# A helical minibinder on a Triticeae Maf-like protein

The surface covered in this study belongs to a Maf-like protein from Triticeae. It is assembled from distant parts of the chain: a helical stretch near the N-terminus, and helices and loops toward the C-terminus. Its side chains are a mixture of acidic, basic, polar and nonpolar groups.

Target sequence: DTWNPRKQQDYLTASDQSLRTVQNPQLSSAREEPDMASSSNNSPSFKIILGSSSPARRAILSDMGYEFATMSADIDERAIRREKPEELVKALAEAKADAIKLNLVDGCADRDIRDPPTLLITSDQVVVSKGVIRERPRSMEEAREFIKAYSGDRALAVNYVLLTNLSTGATKGGWDIPEICFHHIPVEFIEEVVKEGDMTCVAGGLKLTHPSVLPFIKELVGTADGVRGLPRELTEKLIRESLEVNS

Starting binder, 71 residues: PIEELREIARDLERMLRHPGISDELRDHLSNLLREVRYILANAAKRDLPYDQKGVNRAFRVLRRLFERQTQ

Structure prediction before any mutation:
């Protein structure tokens, strides 16, 4: 199965309202299975740990209908460097999974994560604009520079999502890379965003799906949730693949 | 907060009817109006986050640009 990170075909509006009317009706069946040997129900059940402190990722996973616990991965992200953005986000998601696995060994009995199986979700995102990887800005000036670079141009939100099956140790991962095309962004807007600082503390220096930004988006190729940090379709695919018994 | 959003929507609708604004500004105003209308339609029924401060910021900037184009 050839992995192609640019193969993301949804996904076409600057506003996510029309896309958010779709509900995921499968959710109750995924988490209702009893955890008893005496059960006559043979359907598997599983637990999820979301290895992220991102409010957006938590909101998206909850809206998909999953129940999950959260854990933070406290890693030094700036110590992990890769020249290619796809490799960087993969390395970061893997490092987050490794850190969380160490905390679980210290704090949980092995049986708690094996029966039912527990899936750990970790993820990372960078923004790429003008060929430059744009992580979280280190200053107001850097945020200004990032936002100026988007004006009249395009940016990629490069995501990697990693599923770790804690029962087996197996991992499945994938990329999702929505593209945002911008109109000219008025200098007055850039200065107000940077001065207030309320949405510049994310990868890329600007919350790209924030309502105040939408007037300046010309086109979104992909999904708003992918831009927000957790691509739904990819995440569902990886969950499903992580539970398959085959090889 | 809801009434402020309703006032913003009405002002955006008024600005969009002006024949002298550029296509780019018209797109910006339309996009903001769509978002404001979405928030208004869903505020009472959904636990959807929205950011009044951010909407106000975008509105201030676009109103200022509108005033420049229509002098």
């Amino acid at each position: 199965d050839t992995w192609n990170p640019r193969k993301q075909q949804d996904y076409l509006t600057a506003s996510d309202q029309s896309l958010r009317t779709v509900q995921n009706p499968q959710l109750s069946s995924a988490r209702e299975e009893p955890d008893m040997a005496s059960s006559s129900n043979n359907s598997p059940s599983f637990k999820i740990i979301l290895g992220s402190s991102s409010p957006a990722r938590r909101a998206i996973l909850s809206d998909m209908g999953y129940e999950f616990a959260t854990m933070s991965a406290d890693i030094d992200e700036r110590a992990i460097r890769r020249e290619k953005p796809e490799e960087l986000v993969k390395a970061l998601a893997e490092a987050k999974a490794d850190a969380i696995k160490l905390n679980l060994v210290d704090g949980c009995a092995d049986r708690d994560i094996r029966d039912p199986p527990t899936l750990l979700i970790t993820s990372d995102q960078v923004v790429v604009s003008k060929g430059v990887i744009r992580e979280r800005p280190r200053s107001m000036e850097e945020a200004r520079e990032f936002i100026k670079a988007y004006s009249g141009d395009r940016a990629l939100a490069v995501n990697y999502v990693l599923l770790t099956n804690l029962s087996t140790g197996a991992t499945k991962g994938g990329w999702d890379i929505p593209e945002i095309c911008f109109h000219h962004i008025p200098v007055e807007f850039i200065e107000e965003v940077v001065k207030e600082g309320d949405m510049t503390c994310v990868a890329g220096g600007l919350k790209l799906t924030h309502p105040s930004v939408l007037p300046f988006i010309k086109e979104l190729v992909g999904t708003a949730d992918g831009v927000r940090g957790l691509p739904r379709e990819l995440t569902e695919k990886l969950i499903r693949e992580s539970l398959e018994v085959n090889s | 907060p809801i009434e402020e959003l309703r006032e913003i929507a009405r002002d955006l609708e008024r600005m969009l009817r002006h024949p002298g604004i550029s296509d780019e500004l018209r797109d910006h105003l339309s996009n903001l109006l769509r978002e404001v209308r979405y928030i208004l339609a869903n505020a009472a029924k959904r636990d959807l986050p929205y950011d009044q401060k951010g909407v106000n910021r975008a509105f201030r900037v676009l109103r200022r640009l509108f005033e420049r184009q229509t002098q």

Every structure here is predicted, and every statement about binding rests on a computed assessment of the interface, with nothing measured. Each variant is made from the parent sequence, meaning the best design up to that point, and is compared with it.

## The faces of binder helices 2 and 3

The variant p.Glu35Asp + p.Leu62Arg shortens an acid on helix 2 and puts a charge in place of a leucine on helix 3. The starting binder has no reliable placement on the target, so neither original residue has assignable contacts. In summary, the prediction is a setback. The variant is also left unplaced, leaving no contacts to explain the result, and the starting sequence is kept.

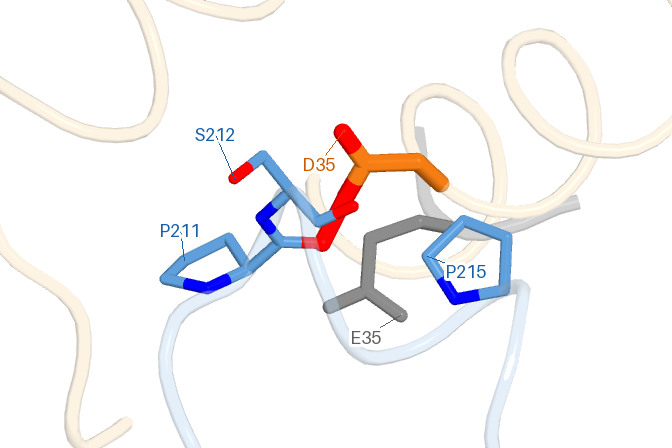
Binder mutation p.Glu35Asp, with the old binder laid onto the new pose, shows the old side chain in gray, the new in orange, and target Pro211, Ser212 and Pro215 in blue. Here and below, any dashes link polar atoms that lie close in one sampled model; a bond that most other predictions lack is treated as absent in the text.

The mutation p.Arg68Tyr replaces an arginine near the end of helix 3, likewise without known partners. Assessed against the target, it gives a predicted loss in affinity. The docking remains too uncertain to suggest a cause, and Arg68 stays.

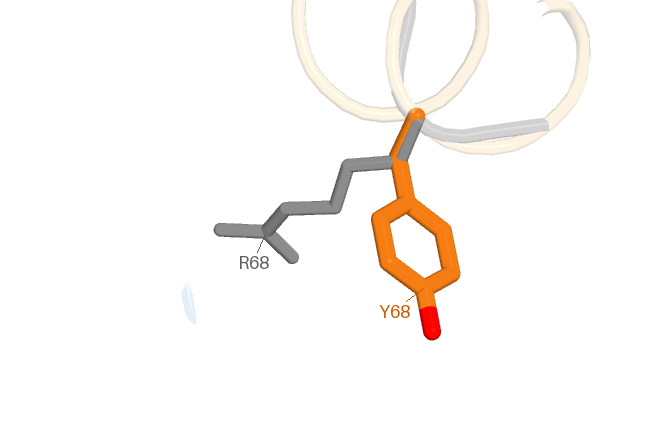
Mutation p.Arg68Tyr is shown with the old binder laid onto the new pose and no target residue close enough to draw.

With p.Glu35Phe, the helix 2 glutamate, still without defined contacts, becomes aromatic. The computed verdict is an improved binder. The complex now takes a credible shape, with Phe35 resting against target Leu19, Pro211 and Leu214. This nonpolar patch probably suits a ring better than glutamate or aspartate, whose charges are costly to withdraw from water. The variant becomes the parent sequence.

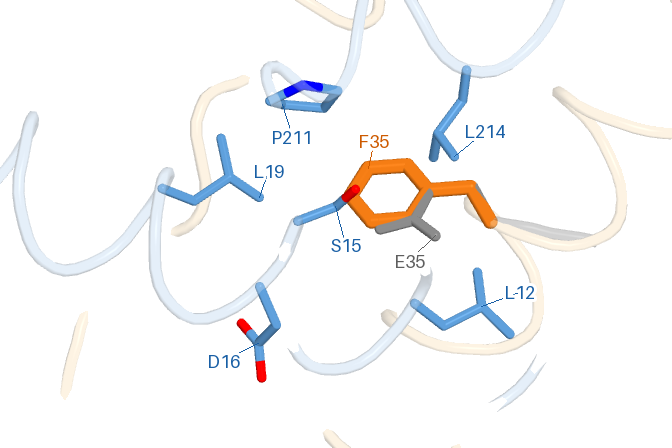
Mutation p.Glu35Phe, with the old binder laid onto the new pose, is shown near target Leu12, Leu19, Pro211 and Leu214.

## Helix 3 along target Phe189 and His210

The variant p.Arg57Asn + p.Val61Lys + p.Arg68Asn alters one side of helix 3. Binder Arg57 lies against target Phe189, hydrogen-bonds to Ser212 and forms salt bridges with Glu196 and Asp198. Binder Val61 meets target Glu188, Phe189 and Glu192, while binder Arg68 pairs with that same Glu188. When these mutations enter the parent sequence, predicted binding is weakened, and no dependable arrangement remains. Lost salt bridges and a charge forced against the phenylalanine could both contribute, but their effects cannot be separated. None is retained.

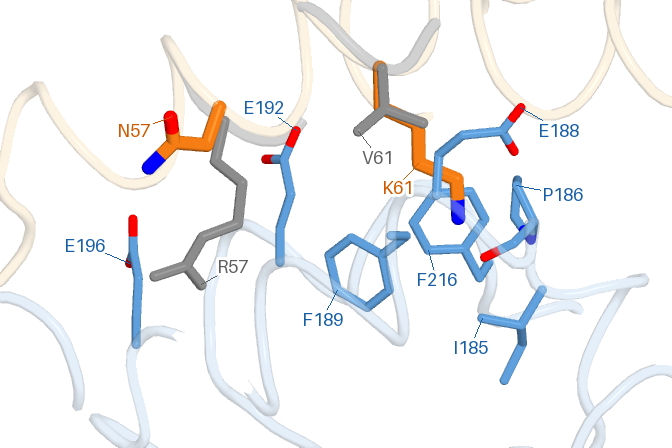
Mutations p.Arg57Asn + p.Val61Lys, with the variant laid onto the earlier pose, appear beside target Glu188, Phe189, Glu192 and Glu196.

In p.Tyr50Leu + p.Gly54His, the original tyrosine has no consistent partner and the glycine only grazes target His210 and Ser212. With the pair in place, modelled binding stays about level. Leu50 remains unengaged, while His54 hydrogen-bonds to target His210. The binder shifts, however, and its Asp51 and Arg64 lose their respective links to target His210 and Glu192. Gains and losses may cancel, and the parent sequence stands.

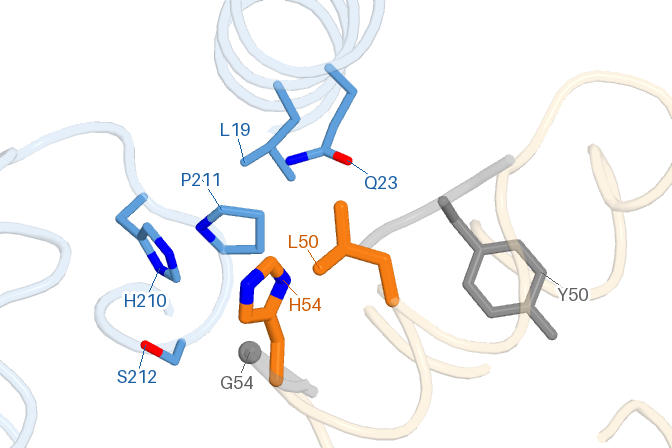
Mutations p.Tyr50Leu + p.Gly54His are shown with target Leu19, His210, Pro211 and Ser212.

The variant p.Asp27Glu + p.Arg57Leu + p.Ala58Ser changes an unengaged aspartate on helix 2, the arginine that bridges to target Glu196 and Asp198, and an alanine touching target Ser212. Set against the parent sequence, it is predicted to be superior. Glu27 reaches target His183, Leu57 lies on target Phe189 and Glu192, and Ser58 hydrogen-bonds to the target backbone at Ser212. Binder Tyr38 also meets target Gln9. The new packing and hydrogen bond apparently outweigh the lost salt bridges, although no single mutation can take the credit. All three are carried forward.

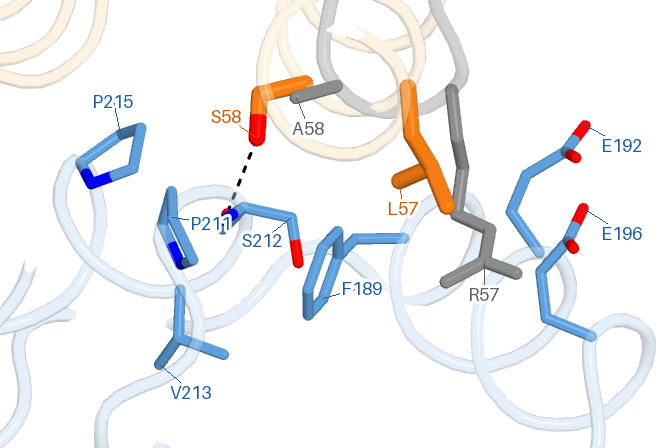
Mutations p.Arg57Leu + p.Ala58Ser face target Phe189, Glu192, Glu196, Ser212 and Pro215.

## Toward the two ends of helix 3

The mutation p.Arg64Pro replaces an arginine that only brushes target Glu188 and Glu192. The prediction amounts to a large setback, with no settled position for the binder. Proline lacks a backbone amide hydrogen and may distort the helix, and it also removes a positive charge beside two acids. Arg64 is kept.

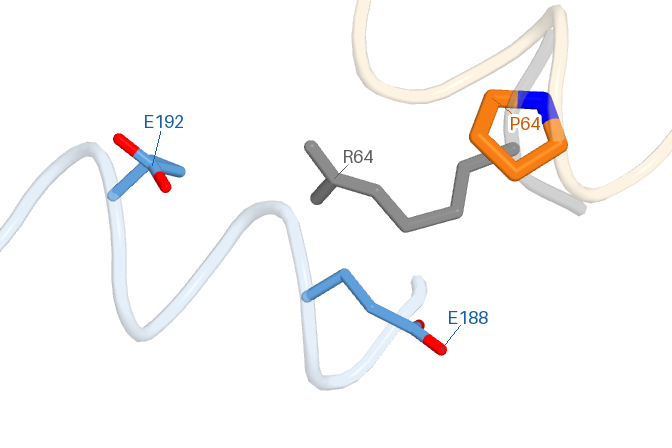
Mutation p.Arg64Pro is shown opposite target Glu188 and Glu192.

Near the start of the helix, p.Asp51Ser removes a carboxylate that hydrogen-bonds to target His210, from a residue that also rests on target Pro211. Evaluated against the target, the variant shows a large computed loss in affinity and cannot be placed reliably. Serine may be too short to keep these contacts. Yet the hydrogen bond disappeared without net cost in p.Tyr50Leu + p.Gly54His, so it may be only part of the explanation. Asp51 stays.

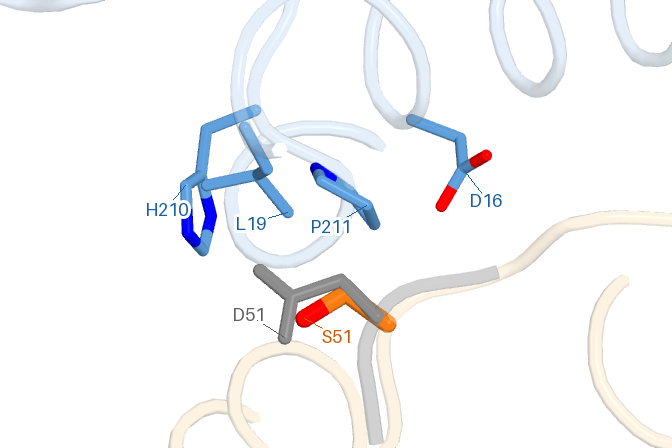
Mutation p.Asp51Ser appears with target Asp16, Leu19, His210 and Pro211.

The mutation p.Arg64Tyr puts a ring where arginine skims target Glu188 and Glu192. The modelled verdict is a severely impaired binder, again without a trustworthy docking, and the variant is dropped. Tyrosine does not break helices as proline does, so loss of the positive charge is the more likely common cause.

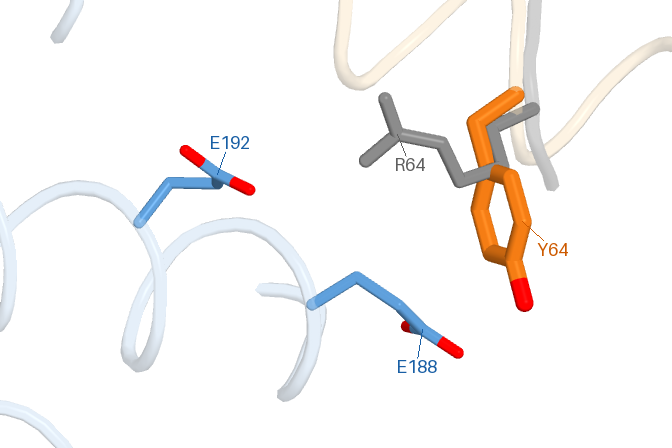
Mutation p.Arg64Tyr is drawn beside target Glu188 and Glu192.

In p.Tyr50Arg, the residue replaced makes only glancing contact with target Asp16 and Leu19. When arginine is introduced, predicted binding is improved. Arg50 settles against target Pro211 and the binder shifts, so that its Glu24, His28 and Asn31 gain contacts with target His184, Pro186 and His183, respectively. Meanwhile binder His28 leaves target His183, binder Leu62 leaves target Phe216, and the Asp51 hydrogen bond is lost. The benefit may come from this overall reseating more than from any one contact. Arg50 joins the parent sequence.

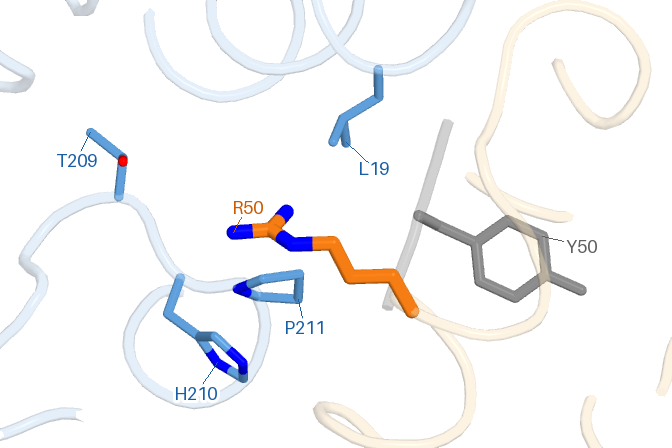
Mutation p.Tyr50Arg, with the old binder laid onto the new pose, is shown near target Leu19, Thr209, His210 and Pro211.

## Across the middle of the interface

The variant p.Lys45Tyr + p.Leu57Ser changes a loop lysine at the fringe of target Asp16 and Arg20, and the leucine covering target Phe189 and Ser212. With both in place, expected binding falls sharply, and the binder's position becomes uncertain. Serine, like asparagine earlier, lacks the hydrocarbon length that leucine or arginine can lay on Phe189. This is a plausible cause, though neither short residue is tested alone. The pair is discarded.

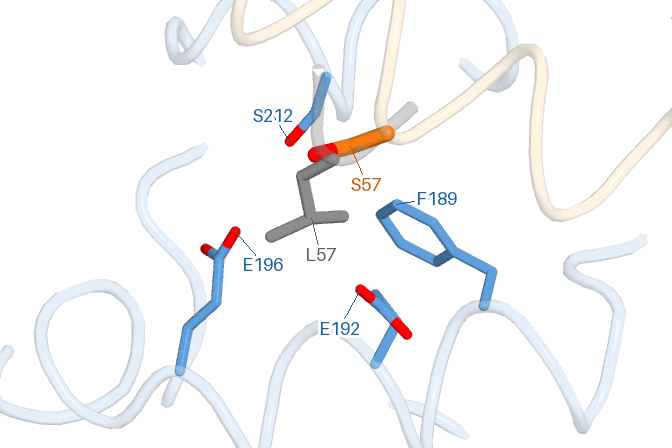
Mutation p.Leu57Ser is shown with target Phe189, Glu192, Glu196 and Ser212.

In p.Asn31Thr + p.Lys53Arg, the original asparagine hydrogen-bonds to target His183 and the Pro215 backbone, while the lysine scarcely reaches target Asp198. Compared with the parent sequence, the variant is computed to be inferior. Thr31 still touches Pro215 but makes neither hydrogen bond, and Arg53 finds no lasting partner. Other contacts are traded, including the loss of the bond from binder Glu24 to target His184. The missing asparagine amide probably contributes, and neither mutation is adopted.

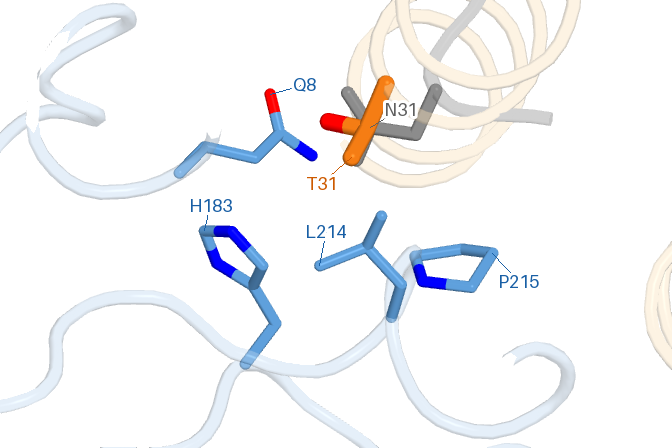
Mutation p.Asn31Thr appears among target Gln8, His183, Leu214 and Pro215.

The mutation p.Arg64Glu reverses the charge of a residue that now has no persistent target contact. The predicted result, in short, is a large setback, and the complex loses its defined arrangement. Direct contacts do not explain this. Proline, tyrosine and glutamate all remove a positive charge near target Glu188 and Glu192, which suggests a longer-range attraction, and glutamate could add repulsion. Arg64 remains.

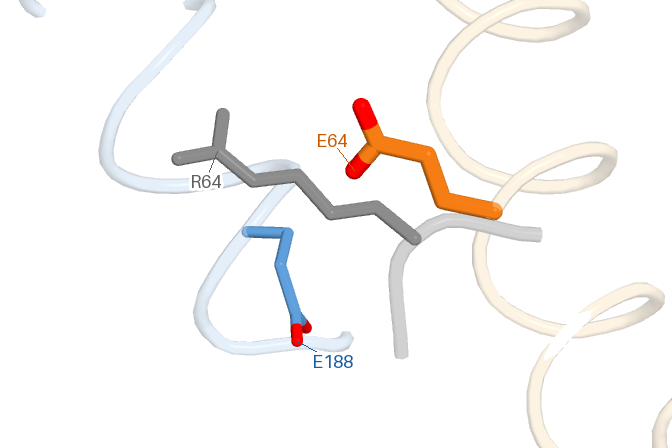
Mutation p.Arg64Glu is shown near target Glu188.

With p.Leu65Met, a branched side chain resting on target Pro186 becomes a linear one. Judged against the target, the variant has a predicted loss in affinity. Met65 touches the same proline, and binder Arg64 even gains a salt bridge to target Glu192, so the contacts offer no clear cause. The more flexible methionine may cost more to immobilize. Leu65 is retained.

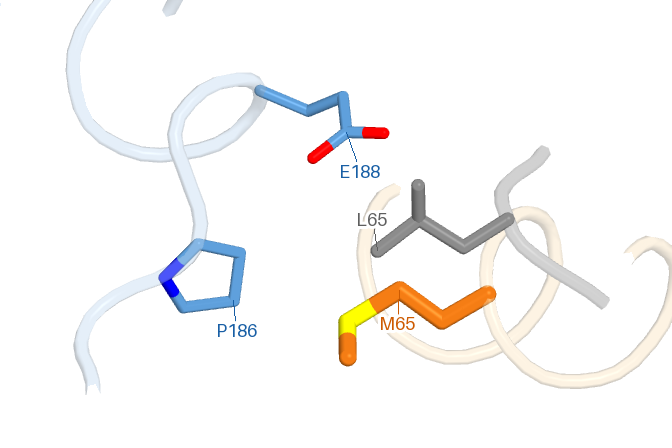
Mutation p.Leu65Met is drawn with target Pro186 and Glu188.

## Helix 2 at the target His183 loop

The variant p.His28Thr + p.Phe35Glu + p.Ser58Ala alters three contacting residues. Binder His28 hydrogen-bonds to the backbone of target His184 and leans on Pro186 and Phe216. Binder Phe35 covers target Leu12, Pro211 and Leu214, and binder Ser58 bonds to the target backbone at Ser212. The computed verdict is an impaired binder. In a shifted complex, Thr28 touches target His183 and Pro215, Glu35 keeps only target Pro211, and Ala58 meets target Ser212 without the hydrogen bond. Returning an acid to the nonpolar patch probably contributes, given the isolated effect of p.Glu35Phe. The parent sequence is unchanged.

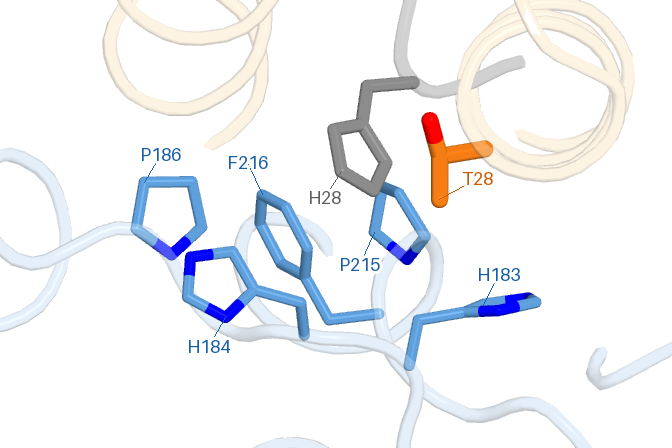
Mutation p.His28Thr is shown with target His183, His184, Pro186, Pro215 and Phe216.

The variant p.His28Met + p.Arg34Lys replaces the same histidine, along with an arginine in marginal contact with target Trp3. When the pair is introduced, modelled binding is improved. Met28 fits against target His183, Pro215 and Phe216, whereas Lys34 only grazes target Gln9. Binder Glu24 and Asn31 gain hydrogen bonds to the target backbone at His184 and Ile217, respectively. In exchange, binder Asn31, Tyr38 and Arg50 give up their links to target His183, Gln9 and Pro211. Methionine's fit among the rings seems the likelier source of the gain, though it is not isolated. Both mutations are carried forward.

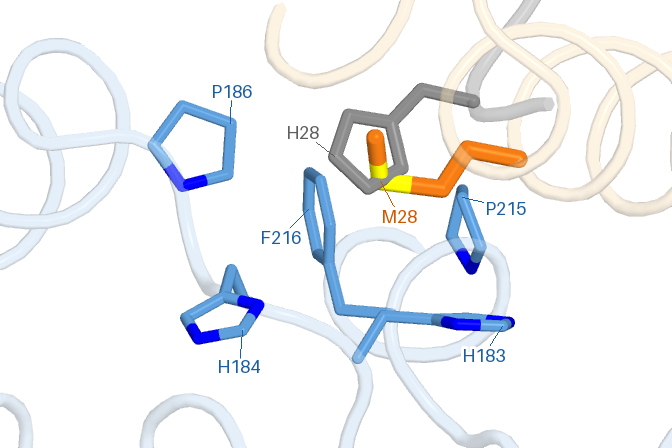
Mutation p.His28Met is shown with target His183, His184, Pro186, Pro215 and Phe216.

## The rim and the binder loop

In p.Glu27Gln + p.Lys45Glu, the original glutamate rests on target His183 and the lysine lightly touches target Arg20 and Asn24. With these mutations in place, predicted binding stays roughly level. Gln27 adds a hydrogen bond to His183, and Glu45 remains at the edge of Arg20. Polar contacts at a rim compete with water, which may explain the lack of effect. Neither mutation is kept.

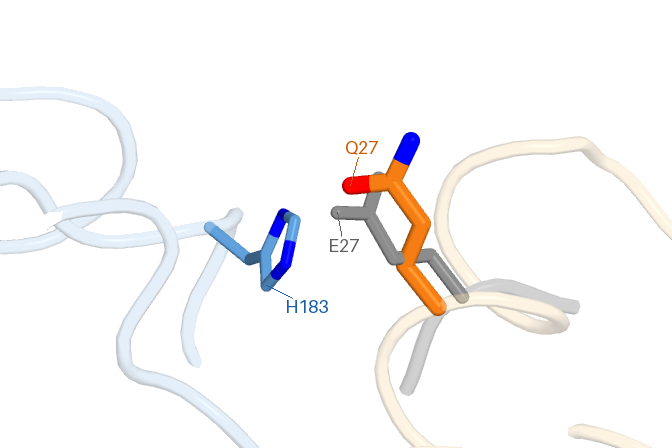
Mutation p.Glu27Gln is drawn beside target His183.

The mutation p.Arg46Lys exchanges a loop arginine that just reaches target Gln17 and Arg20. Set against the parent sequence, its computed binding is practically indistinguishable. Lys46 forms a salt bridge with target Asp16, but an ion pair from a loop may be too exposed to add much. Arg46 stays.

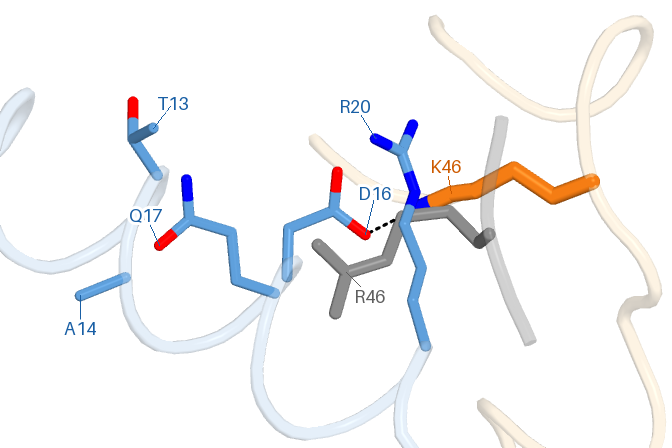
Mutation p.Arg46Lys appears near target Thr13, Asp16, Gln17 and Arg20.

## The interface as a whole

The best design carries p.Asp27Glu + p.His28Met + p.Arg34Lys + p.Glu35Phe + p.Tyr50Arg + p.Arg57Leu + p.Ala58Ser. It is predicted to bind far better than the starting binder, through a confidently modelled interface.

Final sequence: PIEELREIARDLERMLRHPGISDELREMLSNLLKFVRYILANAAKRDLPRDQKGVNLSFRVLRRLFERQTQ

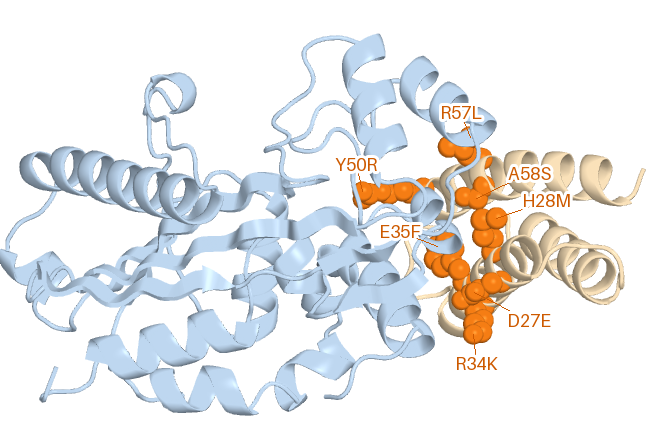
The whole final complex shows the target in pale blue and the binder in pale orange, with side chains that differ from the start as orange spheres.

The predictions favor a nonpolar face shared by binder helices 2 and 3. The clearest single gain is an aromatic ring at position 35, over target Pro211 and Leu214. Methionine at 28 suits target His183, Pro215 and Phe216, and leucine at 57 suits target Phe189, although both arrive with other mutations. Binder Leu32, Val61, Leu62 and Leu65 complete the face, with leucine preferred to methionine at 65.

Around this core, the models favor polar side chains that bond to the target backbone: binder Glu24 to His184, Asn31 to Pro215 and Ile217, and Ser58 to Ser212. Binder Lys53 and Arg60 answer target Asp198 and Glu192 with positive charges. Arginine at 50 and 64 and aspartate at 51 are also preferred to the alternatives tried, even though they are not among the steady contacts of the final complex.

The predictions argue against an acid at 35 and against giving up Asp51 or Arg64. Less directly, they disfavor a short polar residue at 57, lysine at 61 and threonine at 31. Extra hydrogen bonds or salt bridges at the rim bring little expected gain in the variants tried.